The starting design is a 125-residue nanobody directed at a DUF4248 domain-containing protein from Bacteroidales. All structures and outcomes below are computed predictions, and none has been verified by measurement.

Target: MEKQTDFRIRCYGRTELAQLYNPCLTPKAAYRKLIGWIDHYPGLAVRLAELGKLPGSRSYTPAQVREIVEALGEP

Starting nanobody: QVQLVESGGGSVQAGGSLRLSCAASGRTFSTYSMAWFRQAPGKERENVAVINPSGSRTYYAESVKGRFTISRDNAKNTVYLQMNSLKPEDTAVYYCAAVEPGAYGPDNPELFGYWGQGTQVTVSS

Backbone model:
Amino acid sequence: MEKQTDFRIRCYGRTELAQLYNPCLTPKAAYRKLIGWIDHYPGLAVRLAELGKLPGSRSYTPAQVREIVEALGEP
Amino acid sequence: QVQLVESGGGSVQAGGSLRLSCAASGRTFSTYSMAWFRQAPGKERENVAVINPSGSRTYYAESVKGRFTISRDNAKNTVYLQMNSLKPEDTAVYYCAAVEPGAYGPDNPELFGYWGQGTQVTVSS
């Protein structure tokens, strides 16, 4: 029986993080789903912007990742 | 999986208070963000409040800020909605929901993967 790899707070690419949440989706589909979840969680997108998330950026900082996983749960 | 059961709904006069409870069954309740939603007849369901797993972050719809308070007791696997200064506009079915983005597949796009059956709140003038 394989052990699951522990999730770590660090910088992630946007599709890298998205595919941790949805590993069997294409990078584009996983990213669209993750963005949908972030946008539908009240206040989360605003909080990420306060932490420096720019429109169109292709990565999340460790602080941004922490906020995402505190809201959505670890992948 | 998680099962959610709301309670505490009822009828109250405008200006009154009610406290809703949502009991969760499941061993990992403390890992879920929890939310209250409401749906009035003929209207779309709307988010009322959200609370993260630790209870350290909350969000409220503008229409309820200052009147409603979401809280949780992870030892009791329960989330609460304290509703004060109730208005007739607050009349709705209130639903408890849990965030489950780990649900996998193209057929489940929803952020909130678990929902209760709802409890009716009626506020008369």
């Amino acid at each position: 029986m394989e052990k699951q790899t522990d999730f770590r707070i660090r910088c992630y690419g946007r599709t890298e993080l998205a595919q941790l949440y949805n590993p069997c989706l294409t990078p584009k589909a996983a990213y669209r789903k993750l963005i949908g979840w972030i946008d539908h969680y009240p206040g989360l997108a605003v909080r990420l912007a306060e932490l420096g998330k720019l429109p169109g950026s292709r990565s999340y900082t460790p602080a941004q990742v922490r906020e995402i996983v505190e809201a959505l749960g670890e992948p | 999986q998680v099962q959610l059961v709301e309670s505490g709904g009822g009828s109250v006069q405008a200006g009154g208070s009610l406290r809703l409870s949502c009991a969760a069954s499941g061993r990992t309740f403390s890992t879920y963000s929890m939310a209250w939603f409401r749906q009035a007849p003929g209207k779309e369901r709307e988010n009322v409040a959200v609370i993260n797993p630790s209870g350290s972050r909350t969000y409220y719809a503008e229409s309820v800020k200052g009147r409603f308070t979401i809280s949780r007791d992870n030892a009791k696997n329960t989330v609460y909605l304290q509703m004060n200064s109730l208005k007739p506009e607050d009349t709705a079915v209130y639903y408890c929901a849990a965030v489950e983005p780990g649900a996998y597949g193209p057929d489940n796009p929803e952020l909130f993967g678990y929902w209760g059956q709802g409890t009716q709140v009626t506020v008369s003038s």

Numbering is sequential along each chain and follows no antibody scheme. The nanobody sits over the target's Tyr41–Gly43 loop and the neighboring helices. Ser33 in CDR1 lies against target Tyr41 and hydrogen-bonds to it and to the backbone of target Ala71. In CDR2, Val50 covers target Tyr41 and Pro42, and Tyr59 covers Pro42 and Gly43. Binder Arg57 forms a salt bridge with target Glu67, close to the like charge of target Arg47. Framework Asn47 touches target Pro42, and Leu111 in CDR3 rests on target Trp37, His40 and Tyr41.

Every swap is in the binder. Each mutant is compared with the parent sequence, the best design up to that point.

## Tyr59 and Pro106

Y59F + P106L ranks worse than the starting design. The first swap removes the hydroxyl from a ring lying on target Pro42 and Gly43. The second replaces a rigid CDR3 proline that grazes target Lys33. The mutant cannot be placed reliably, and either swap could be responsible.

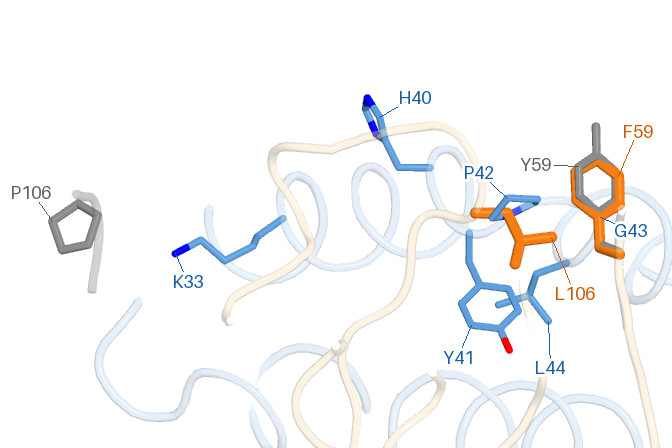
Y59F + P106L overlaid on the parent's pose near target Lys33, Pro42 and Gly43, with old side chains gray, new ones orange and target residues blue. Throughout, dashed lines are the polar contacts of just the one model drawn; only those that persist from model to model count as bonds in the text.

## Pro106 and Leu111

Predicted affinity decreases with P106L + L111E. Glutamate puts a charge where leucine meets the rings of target Trp37, His40 and Tyr41, and burying it there would probably be costly. The binding mode becomes uncertain, although the loss of binder Pro106 may also contribute.

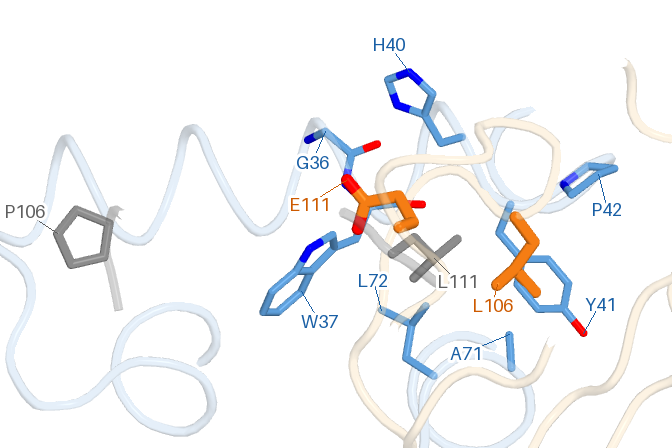
P106L + L111E overlaid on the parent's pose, with target Trp37, His40 and Tyr41.

## Phe112 and Gly113

F112Y + G113E is a poorer predicted binder. Neither CDR3 residue touches the target consistently in the parent, and the mutant has no dependable pose, so the contacts do not explain the result.

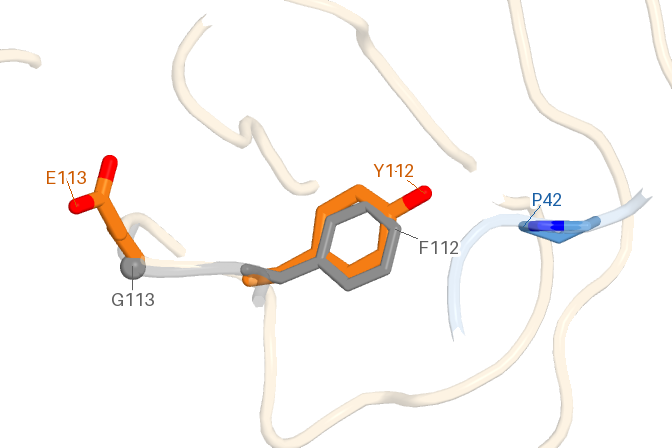
F112Y + G113E overlaid on the parent's pose, with target Pro42.

## Ser54

S54P ranks better and becomes the parent sequence. The serine has no lasting contact with the target, whereas the proline brushes target Glu70, and neighboring binder Pro53 now settles against that residue too. Proline restricts the backbone, so it may hold CDR2 in a shape that suits this helix.

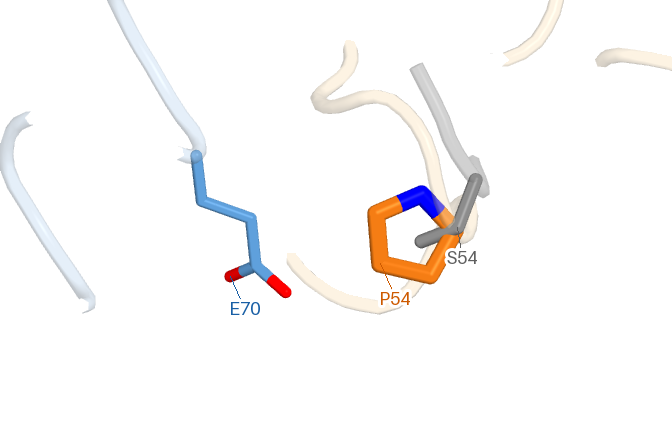
S54P beside target Glu70.

## Pro53 and Gly105

P53E + G105D comes out far behind in the prediction. Binder Pro53 lies on target Glu70, where a second carboxylate would probably be repelled. Gly105 only skims target Lys33, and aspartate there could restrict the CDR3 backbone. No clear pose emerges to distinguish these explanations.

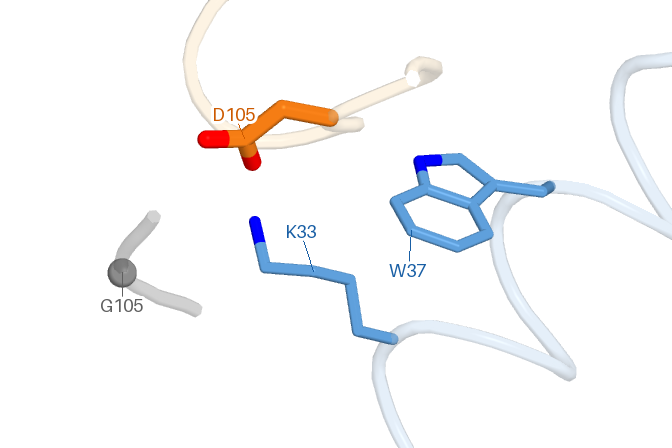
G105D overlaid on the parent's pose, with target Lys33 and Trp37.

## Pro101 and Ala103

The calculation strongly disfavors P101R + A103R. In CDR3, Pro101 fits against hydrophobic target Trp37 and Leu72, while Ala103 lightly touches target Asn22 and Lys33. Long, charged arginines plausibly suit neither the greasy patch nor the nearby lysine, and the mutant's placement is unresolved.

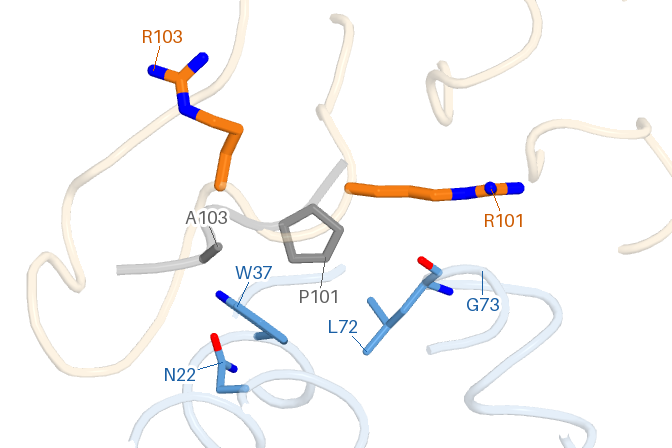
P101R + A103R, with target Asn22, Trp37 and Leu72.

## Tyr59

Y59V alone sharply decreases predicted affinity. The parent's tyrosine lies on target Pro42, and with valine the model finds no convincing complex. Aromatic rings stack well on proline, and a short, branched side chain probably cannot supply the same reach or flat surface.

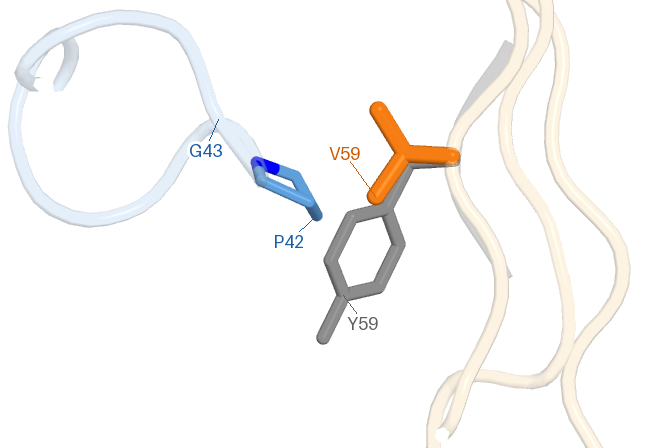
Y59V overlaid on the parent's pose, with target Pro42 and Gly43.

## Tyr59 and Leu111

Y59R + L111F ranks far worse. Arginine takes away the ring on target Pro42, while phenylalanine adds bulk against target Trp37, His40 and Tyr41. The pose is again uncertain. Losing binder Tyr59 could be enough, given the valine result, so this says little about phenylalanine at 111.

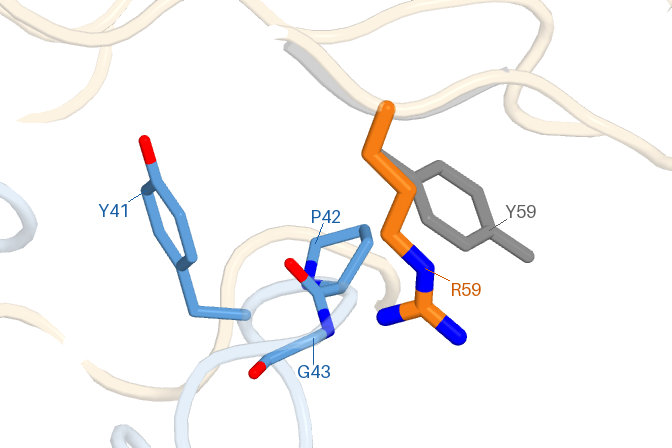
Y59R overlaid on the parent's pose, with target Tyr41, Pro42 and Gly43.

## Ala103 and Gly105

A103S + G105L comes out behind in the prediction. Both original residues make only glancing contact with target Lys33, and Ala103 also with target Asn22. The mutant has no well-defined pose, and such light contacts do not account for the loss, though CDR3 may need the glycine's flexibility.

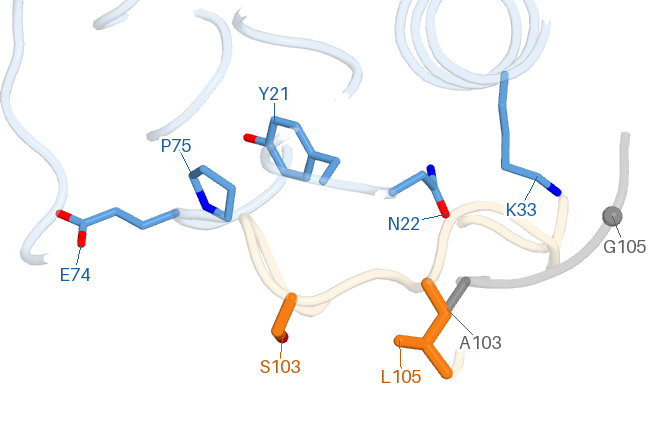
A103S + G105L overlaid on the parent's pose, with target Asn22 and Lys33.

## Val50 and Val99

V50Y + V99M is a much poorer predicted binder. Both valines press on target Tyr41, with Val50 also meeting target Pro42 and CDR3 Val99 meeting target Leu72. Larger side chains may overfill this central region, which would fit the lack of a reliable pose.

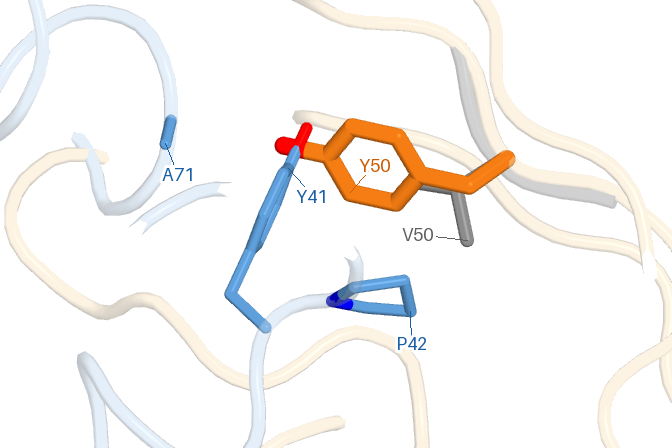
V50Y overlaid on the parent's pose, with target Tyr41, Pro42 and Ala71.

## Ser33 and Ala103

Predicted affinity decreases steeply for S33R + A103V. Binder Ser33 hydrogen-bonds to target Tyr41 and the Ala71 backbone, a close arrangement that arginine is unlikely to reproduce. Valine also enlarges a residue at the rim, near target Asn22 and Lys33. The model cannot settle on a complex, and the two effects are not separated.

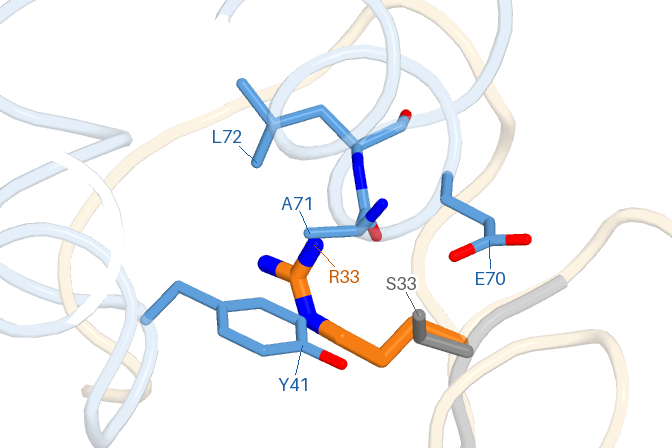
S33R overlaid on the parent's pose, with target Tyr41, Glu70 and Ala71.

## Leu111

L111I is disfavored by the calculation. Isoleucine is as large and about as hydrophobic as leucine, but branches closer to the backbone. The well-defined fit on target Trp37, His40 and Tyr41 is lost, suggesting that side-chain shape matters here.

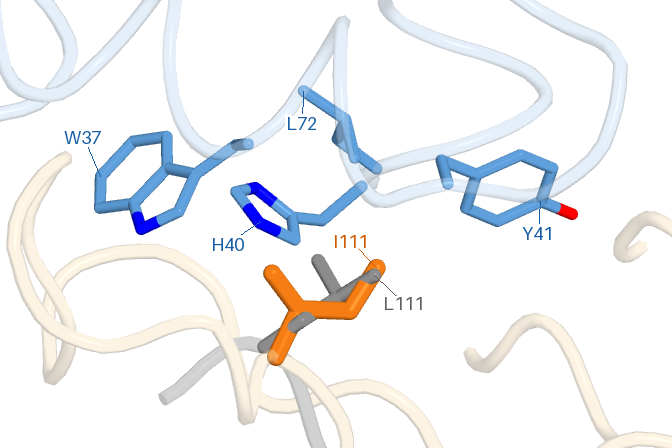
L111I, with target Trp37, His40 and Tyr41.

## Pro53 and Leu111

P53I + L111Y ranks far better and becomes the parent sequence. Ile53 keeps the contact with target Glu70 and adds a backbone-to-backbone hydrogen bond to it. Unlike proline, isoleucine has an amide hydrogen to donate, which may explain the new bond. Tyr111 covers target Trp37, His40 and Tyr41, as leucine does. The hydrogen bond is a plausible source of the gain, but neither swap is tested alone.

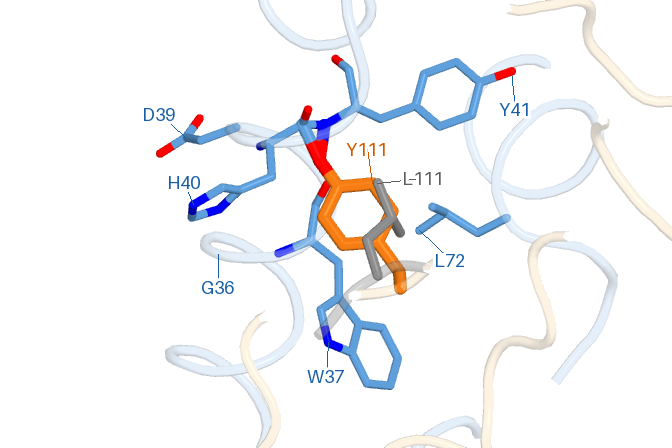
L111Y, with target Trp37, His40 and Tyr41.

## Asp107 and Tyr111

D107I + Y111I is a far poorer predicted binder. Asp107 in CDR3 has no regular target partner, whereas Tyr111 lies on target Trp37, His40 and Tyr41. The mutant's position is ill-defined. This agrees with the earlier result for isoleucine at 111, though removing the aspartate may add to the loss.

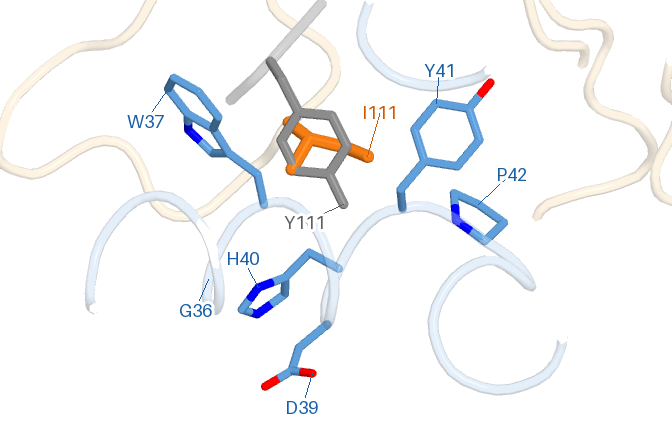
Y111I, with target Trp37, His40 and Tyr41.

## Pro106 and Asp107

P106W + D107Q is strongly disfavored by the calculation. The nanobody shifts on the target: position 106 leaves target Lys33 for Tyr41 and Pro42, and the previously unengaged position 107 reaches target His40. Binder Ser33 loses a hydrogen bond that the parent makes to the target Glu70 backbone. The new contacts apparently do not make up for the displaced pose.

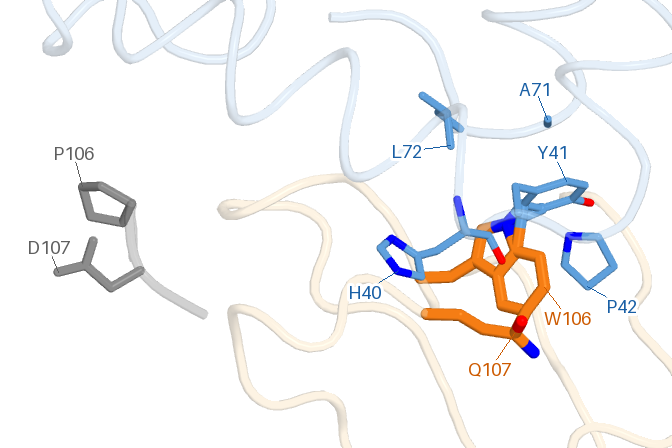
P106W + D107Q, with the parent laid onto the new pose beside target His40, Tyr41 and Pro42.

## Tyr104 and Tyr111

Predicted affinity increases with Y104K + Y111L, which becomes the parent sequence. Tyr104 in CDR3 rests on target Trp37, but lysine finds no stable partner. The restored Leu111 keeps target His40 and Tyr41 and gives up Trp37. These lost contacts do not explain the improvement, although they show that the earlier gain can persist without tyrosine at 111.

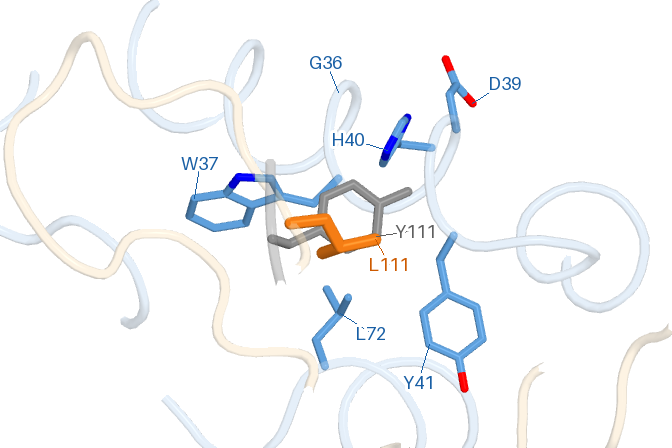
Y111L, with target Trp37, His40 and Tyr41.

## Ile51

I51L ranks worse. Both side chains at this CDR2 position make only marginal contact with target Tyr41, and binder Asn47 gains a contact with target Pro42. The contacts offer no clear cause, though packing within the nanobody may change.

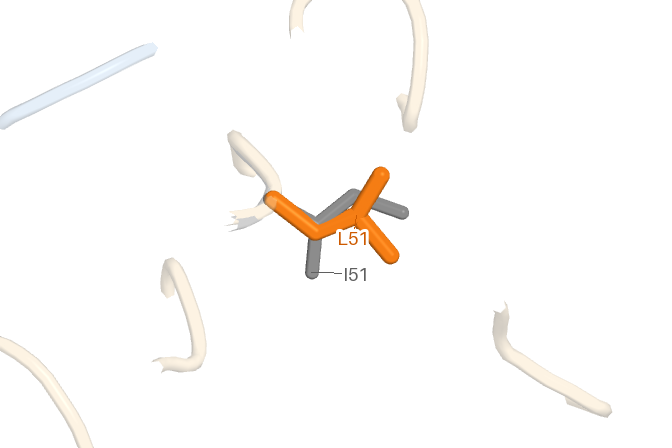
I51L, with no target residue near enough to be drawn.

## Asp107 and Asn108

D107R + N108H comes out far behind in the prediction. Neither CDR3 residue engages the target steadily in the parent. In the mutant, Arg107 forms a backbone-to-backbone hydrogen bond with target Leu72 and His108 lies on target Tyr41, but the pose moves. These contacts probably belong to a less favorable arrangement overall.

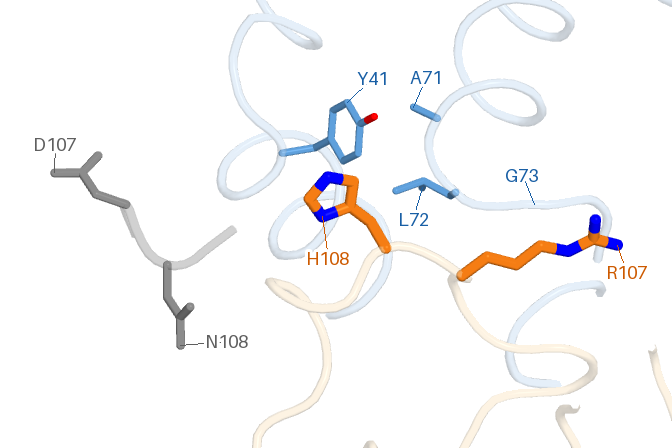
D107R + N108H, with the parent laid onto the new pose beside target Tyr41 and Leu72.

## The final design

The best design carries P53I + S54P + Y104K, with position 111 back to its original leucine. It ranks far better than the start, and its interface is predicted with confidence.

Final nanobody: QVQLVESGGGSVQAGGSLRLSCAASGRTFSTYSMAWFRQAPGKERENVAVINIPGSRTYYAESVKGRFTISRDNAKNTVYLQMNSLKPEDTAVYYCAAVEPGAKGPDNPELFGYWGQGTQVTVSS

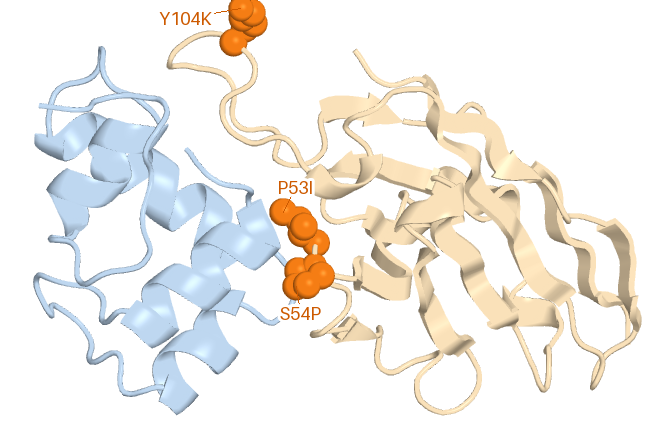
The final complex, with the target pale blue, the binder pale orange and the side chains that differ from the start as orange spheres.

## What the predictions favor

The predictions favor a close fit around target Tyr41 and Pro42. Binder Ser33 supplies a small polar side chain, hydrogen-bonding to Tyr41 and the backbone of target Glu70 and Ala71. Val50 and Val99 supply compact hydrophobic surfaces, and Tyr59 lays a ring over target Pro42 and Gly43. Pro101 covers target Trp37 and Leu72, while leucine or tyrosine at 111 suits target His40 and Tyr41. Along the helix bearing target Glu70, the favored CDR2 combines the backbone hydrogen bond of Ile53 with a rigid Pro54. It retains the salt bridge from Arg57 to target Glu67, whose contribution is untested.

Single swaps argue against valine at binder position 59, isoleucine at 111 and leucine at 51. Paired swaps argue less directly against bulk at 33, 50 and 99, and against charge at 53, 101 and 111. CDR3 accepts lysine at 104 alongside Leu111, but every mutant altering position 103 or 105–108 is disfavored, including those that gain contacts in a shifted pose.